Side-chain recognition between a minibinder and the enamine deaminase RidA

The target was RidA from a Terrabacteria group organism, a member of a family that hydrolyses reactive enamine and imine intermediates. Its binding site comprised two helical stretches and neighbouring loops, where acidic side chains surrounded small and hydrophobic ones. An 81-residue minibinder faced this surface with its second and third helices. All structures and effects described here were computed, and none was measured.

Target sequence: MNQNIKLLRNSNLADVSYAYASEIAEGSKIYHLAGACPLDRDGKVPENLSIGEQATLCVENIQSVLAQIGATLKDIAYTRVLVATQDRDDLVEAWHAYEAFMGEHDAPSTLHGVTVLGYPNQKVEIEVVVAIK

Starting binder sequence: VDYEALADSLDAFIDNDNSRRGRKRRRLLAMAKKAAKRLATPNLSPVVRSIGKRHLTVIAEQLRDYGKPGIYERIMRAVSQ

Structure prediction before any mutation:
Amino acid sequence: MNQNIKLLRNSNLADVSYAYASEIAEGSKIYHLAGACPLDRDGKVPENLSIGEQATLCVENIQSVLAQIGATLKDIAYTRVLVATQDRDDLVEAWHAYEAFMGEHDAPSTLHGVTVLGYPNQKVEIEVVVAIK
Amino acid sequence: VDYEALADSLDAFIDNDNSRRGRKRRRLLAMAKKAAKRLATPNLSPVVRSIGKRHLTVIAEQLRDYGKPGIYERIMRAVSQ
Repeated sequence: MNQNIKLLRNSNLADVSYAYASEIAEGSKIYHLAGACPLDRDGKVPENLSIGEQATLCVENIQSVLAQIGATLKDIAYTRVLVATQDRDDLVEAWHAYEAFMGEHDAPSTLHGVTVLGYPNQKVEIEVVVAIK
Repeated sequence: VDYEALADSLDAFIDNDNSRRGRKRRRLLAMAKKAAKRLATPNLSPVVRSIGKRHLTVIAEQLRDYGKPGIYERIMRAVSQ
């Protein structure tokens, strides 16, 4: 069994949907992925996507990079989810769409509302740190 | 495919299990309902429809793992049409 990432829980803290820390095994290769934007192959964010749909595309773009380096979503050690919004419901929508990909691998994460993201139409960006052996 | 009817049909599967697993299942059902209603939008472009179907598929796969294979099969039947 490859136990490259150990997810650390803390029973003295609130029961949340993510681990409070991740331990990366000594000797791992560490990849800091560029923030995944919900870009199509032409480098544009498709119009009229919901927040959840943009998050889905972000994770799919992450999965493409993971495949290139021989990793899977289970090799994610840390996640930051950024949403261009003033509405907490949009944050929750993006988070749930991301979480659906992760299943039981609830890596430590942050979730932030931001004023604006870098591409036209972009409402979601997902940044991950990955560790593999 | 009648995604509005699919979305409405998911309410029948909501239960009162307040365990961590049961709370996750209810959240997944709410997400599936919202994703299905999104797919019911008139004049949805082919690109948006494709992404929406993939979004709903990911949710359905999680519902199968959380003890709802009948919901998974219902969703996948709709999406494959």

Every replacement was made in the binder, on the best design so far, and was judged against that design.

Round 1. Lys34Arg and Val48Leu were made together. Lys34 had formed a salt bridge with target Glu93, and Val48 had rested against target Leu49. The pair was predicted to reduce affinity greatly and was dropped. No reliable bound arrangement emerged, so new contacts could not be described, nor either replacement singled out.

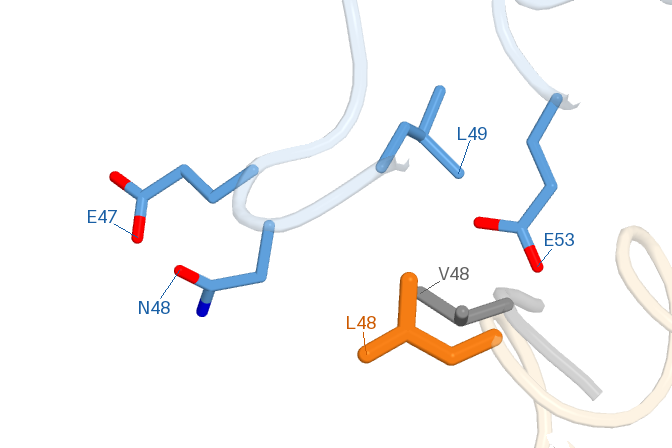
Val48Leu near target Glu47, Asn48, Leu49 and Glu53, with the old side chain gray, the new one orange and target residues blue. Here and below, any dashes link polar atoms that lie close in one sampled model; the text counts only contacts that most of the models share.

Round 2. Arg20Lys accompanied Ile51Trp. Arg20 had paired with target Asp106 while lying near the like-charged target Arg9, and Ile51 had packed against target Leu49 and Glu53. In silico, the pair lowered affinity and was discarded. Lys20 held no lasting contact. Trp51 reached target Pro46, Leu49 and Leu57, but binder Val48, His55 and Tyr66 each lost an interaction. The bulky indole may have displaced its neighbours, although its effect was not isolated.

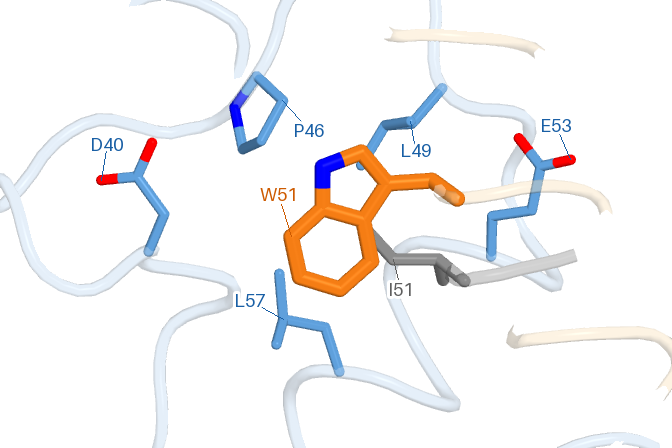
Ile51Trp with target Asp40, Pro46, Leu49, Glu53 and Leu57.

Round 3. Tyr66Met removed a hydroxyl that had hydrogen-bonded to target Glu104. Binding was predicted to stay about the same, and tyrosine was retained. Met66 found no steady partner, and binder Arg20 lost its bridge to target Asp106. Both interactions apparently contributed little, as is common where water competes for polar groups.

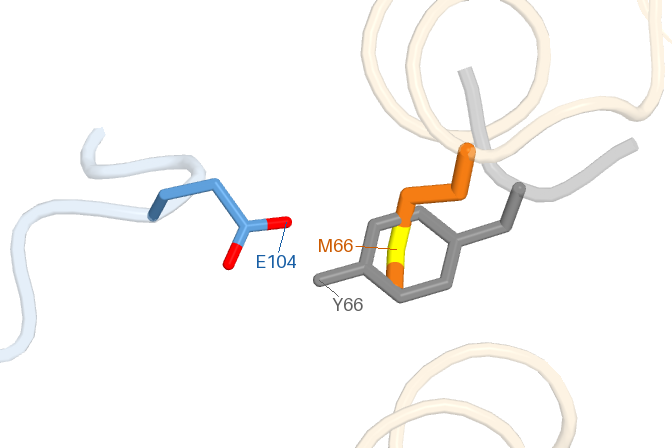
Tyr66Met beside target Glu104.

Round 4. Leu29Arg changed a second-helix residue with no persistent target contact. The computed outcome was a gain, and the replacement was carried forward. Arg29 also stayed clear of the target, but binder Arg21 acquired a salt bridge with target Glu104. Added positive charge may have suited the acidic site, or the helix may have settled differently.

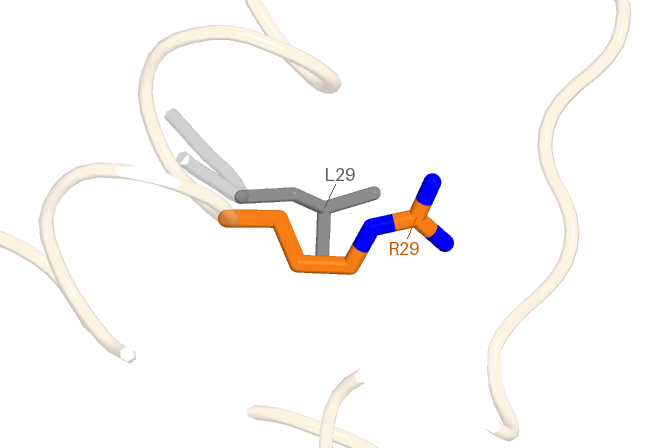
Leu29Arg, with no target residue close enough to draw.

Round 5. Glu4Leu altered a first-helix position outside the interface. In the model, the variant performed like the best design so far, and it was not adopted. Leu4 made no target contact either, which probably explained the indifference.

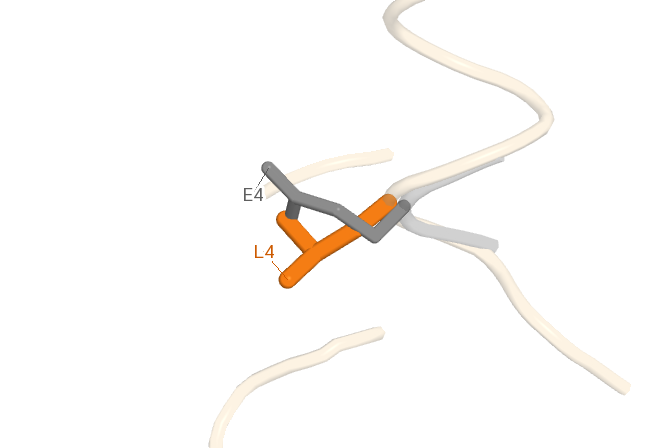
Glu4Leu, with no target residue in range.

Round 6. Ala36Leu enlarged a second-helix side chain that had no steady contact with RidA. The change was predicted to enhance affinity and was kept. Leu36 itself did not engage the target, while binder Arg27 gained a hydrogen bond to target His96. Better packing within the binder was a possible cause, but the contacts did not establish it.

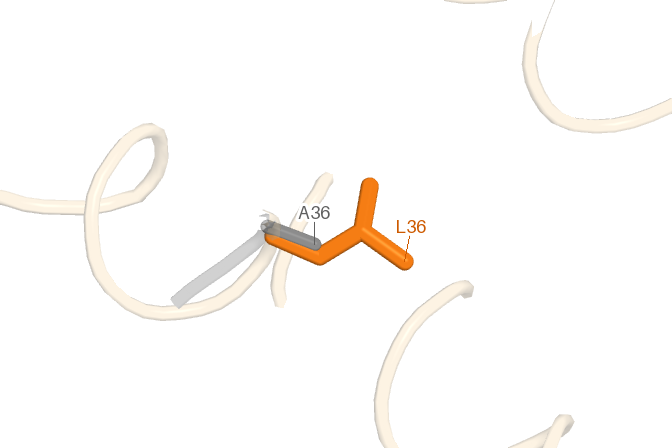
Ala36Leu, with no target residue near enough to show.

Round 7. Met31Lys was combined with Lys34Pro. Met31 had lain against target His96, and Lys34 had bridged to target Glu93. In silico, affinity fell sharply, and both were rejected. Lys31 still packed against His96 and added a hydrogen bond to its backbone, whereas Pro34 had no partner. Proline lacks the amide hydrogen needed within a helix, so distortion of the second helix was plausible, though Lys31 could have contributed.

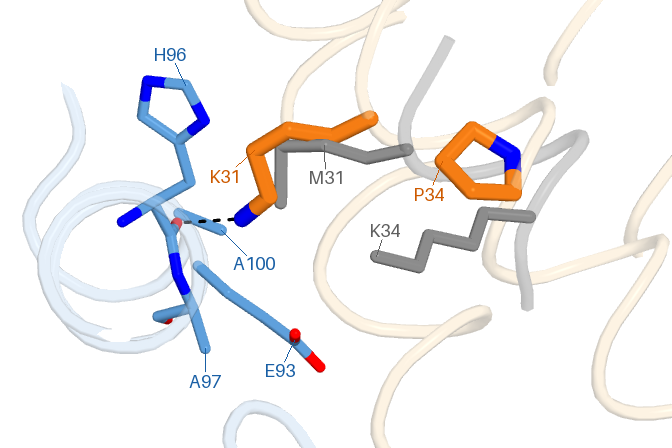
Met31Lys and Lys34Pro with target Glu93, His96, Ala97 and Ala100.

Round 8. His55Tyr replaced a ring that had touched target Gly52, Glu53, Thr56 and Ala97 and hydrogen-bonded to Thr56. It was predicted to strengthen binding and joined the design. Tyr55 covered Gly52, Thr56 and Ala97 without that hydrogen bond. Binder Ile51 gained contact with target Thr56, while binder Gln62 lost its bond to the backbone of target Ala100. This patch of small residues seemed to reward hydrophobic coverage more than polar pairing.

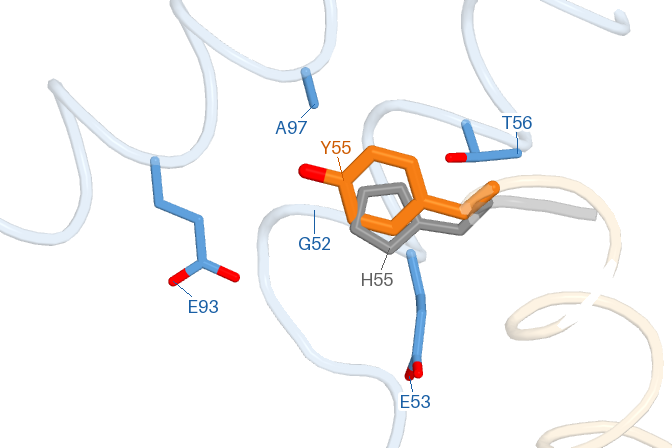
His55Tyr with target Gly52, Glu53, Thr56, Glu93 and Ala97.

Round 9. Ala12Asp placed a charge on the first helix, where alanine had not engaged the target. The computed outcome was a wash, and alanine stayed. Asp12 likewise had no partner and was presumably too remote to matter.

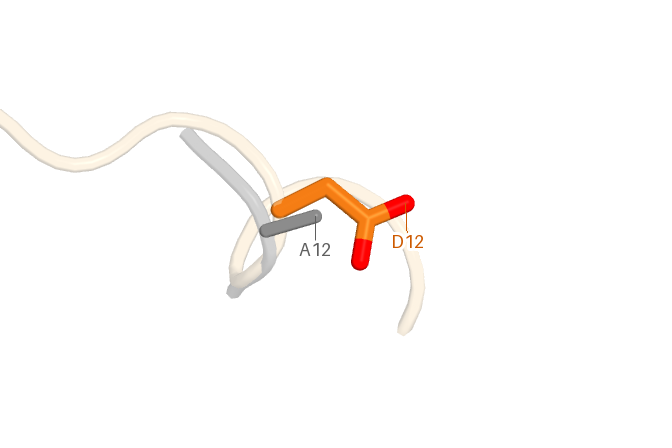
Ala12Asp, with no target residue close enough to appear.

Round 10. Arg21Lys was paired with Val58Phe. Arg21 had bridged to target Glu104, and Val58 had sat against target Ala100 and Phe101. The modelled variant underperformed the best design so far and was set aside. Lys21 only grazed Glu104, Phe58 gained no partners beyond those of valine, and binder Ile51 lost target Thr56. A weakened ion pair, crowding by the ring, or both could have been responsible.

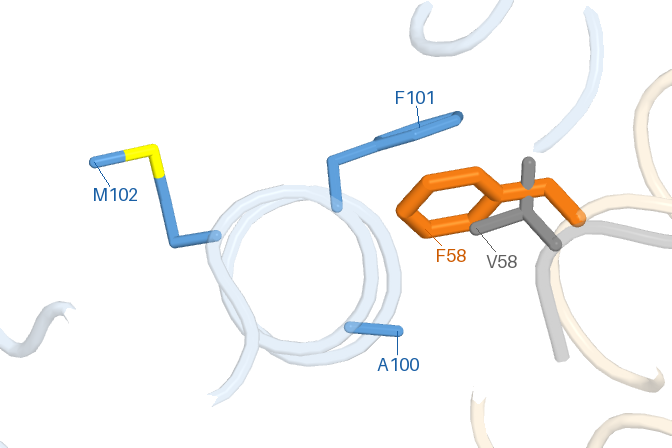
Val58Phe with target Ala100, Phe101 and Met102.

Round 11. Arg54Tyr exchanged a residue that had both packed against target Glu60 and formed a salt bridge with it. The change was predicted to reduce affinity, so arginine remained. Tyr54 touched target Glu60 and Phe101 and hydrogen-bonded to target Gln63. These neutral contacts apparently could not make up for the lost charge pair.

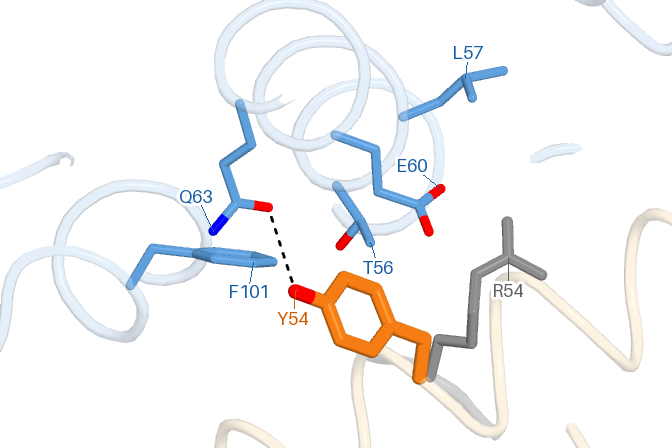
Arg54Tyr with target Thr56, Leu57, Glu60, Gln63 and Phe101.

Round 12. Arg27Asn shortened a side chain that had packed against and hydrogen-bonded to target His96 while bridging to target Glu99. In silico, affinity was essentially unaltered, and the replacement was not taken up. Asn27 preserved only the packing against His96, suggesting that the polar interactions here were dispensable.

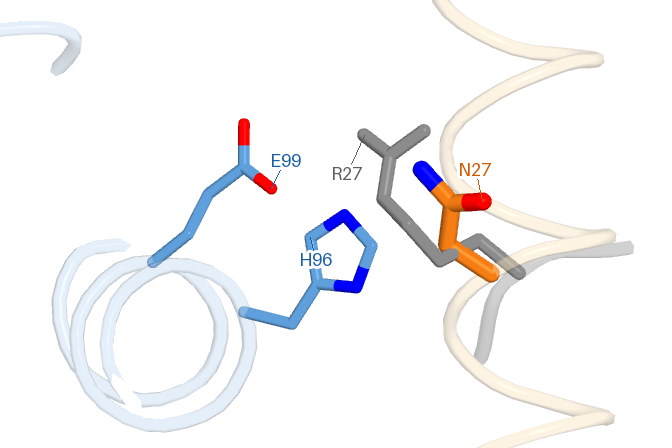
Arg27Asn with target His96 and Glu99.

Round 13. Ile51Val and Gly52Ala changed adjacent third-helix residues. Ile51 had contacted target Leu49, Glu53, Thr56 and Leu57, while the binder's Gly52 had just brushed target Glu53. The pair was predicted to strengthen binding, and both were carried forward. Val51 and Ala52 kept the same partners. Binder Gln62 regained its bond to the backbone of target Ala100, and binder Val48 lost target Leu49. Valine may have fitted more easily, and alanine may have steadied the helix, but their contributions were not separated.

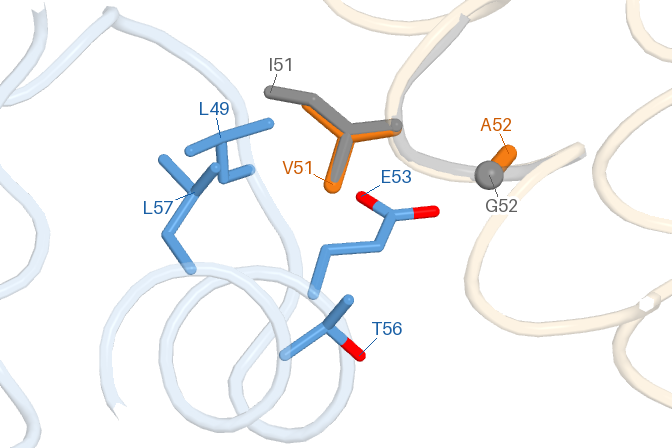
Ile51Val and Gly52Ala with target Leu49, Glu53, Thr56 and Leu57.

Round 14. Tyr55Leu removed the ring lying over target Gly52, Thr56 and Ala97. The computed outcome was neither gain nor loss, and tyrosine stayed. Leu55 held Thr56 and Ala97 but not Gly52, while contacts shifted around binder Arg20, Arg23 and Arg27. A hydrophobic side chain appeared sufficient here, even without aromaticity.

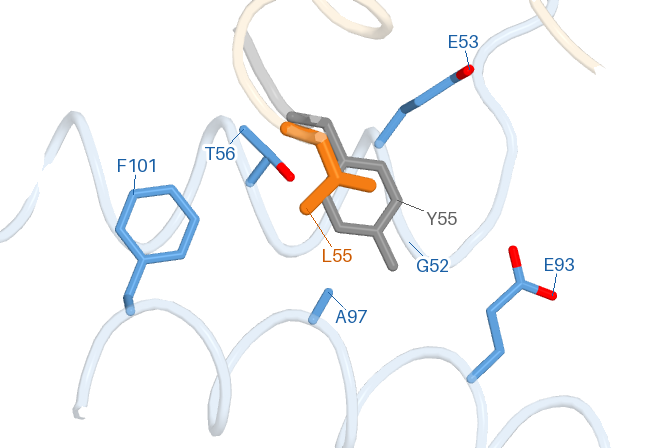
Tyr55Leu with target Gly52, Glu53, Thr56, Glu93, Ala97 and Phe101.

Round 15. Arg54Ser truncated the side chain that had lain along target Glu60 and paired with its charge. The variant was predicted to bind more weakly than the best design so far and was dropped. Ser54 hydrogen-bonded to Glu60, and binder Val51 lost target Leu57. As with tyrosine, a neutral group seemed a poor substitute for the long cation.

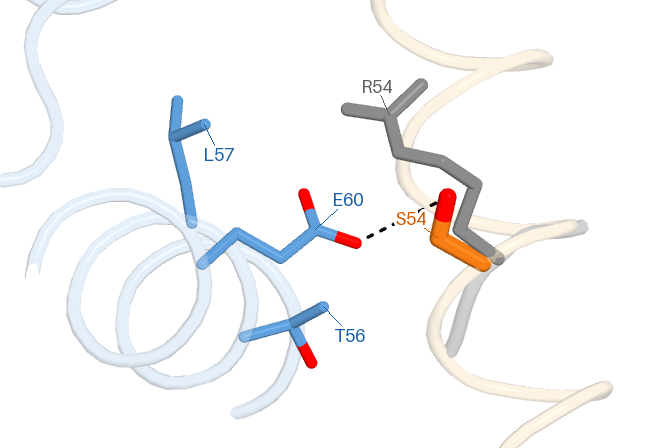
Arg54Ser with target Thr56, Leu57 and Glu60.

Round 16. Lys34Leu replaced the salt-bridge partner of target Glu93. The change was predicted to be affinity-neutral, and lysine was kept. Leu34 made no steady contact, and binder Arg20 lost a hydrogen bond to the backbone of target Val16. Loss of the Glu93 bridge alone was therefore unlikely to explain the large setbacks in rounds 1 and 7.

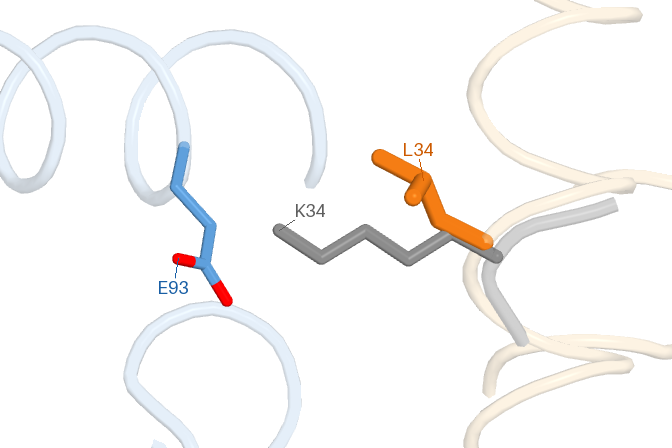
Lys34Leu beside target Glu93.

The best design overall came from round 13 and carried Leu29Arg, Ala36Leu, Ile51Val, Gly52Ala and His55Tyr. It was predicted to bind far better than the starting design, with a confidently modelled interface.

Final binder sequence: VDYEALADSLDAFIDNDNSRRGRKRRRLRAMAKKALKRLATPNLSPVVRSVAKRYLTVIAEQLRDYGKPGIYERIMRAVSQ

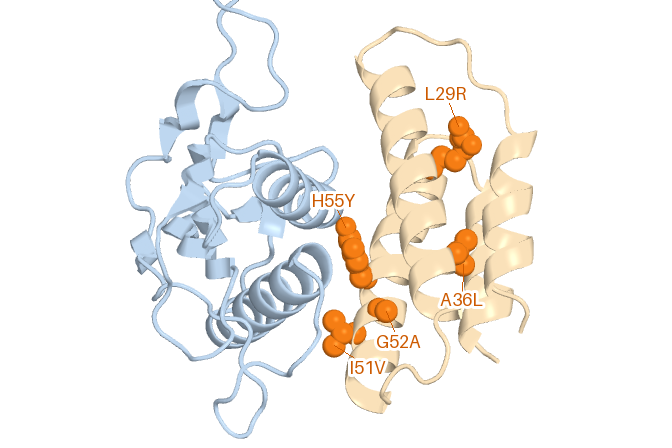
The final complex, with the target pale blue, the binder pale orange and the side chains that differ from the start as orange spheres.

The predictions favored a hydrophobic third-helix face bordered by positive charge. Binder position 55 preferred tyrosine or leucine over target Thr56 and Ala97. Compact valines served at position 51, against target Leu49, Glu53, Thr56 and Leu57, and at position 58, against target Ala100 and Phe101. Arg54 opposite target Glu60 was the clearest charge requirement. Binder Met31 on target His96, Arg38 on target Glu53 and Arg21 on target Glu104 also supported the modelled interface, but were never tested alone. The polar contacts of binder positions 27, 34 and 66 were individually expendable, whereas Arg29 and Leu36 helped without touching the target.

The predictions disfavored neutral residues at binder position 54. On the weaker evidence of paired replacements, they also argued against large aromatics at 51 or 58, proline within the second helix, and Lys34Arg together with Val48Leu.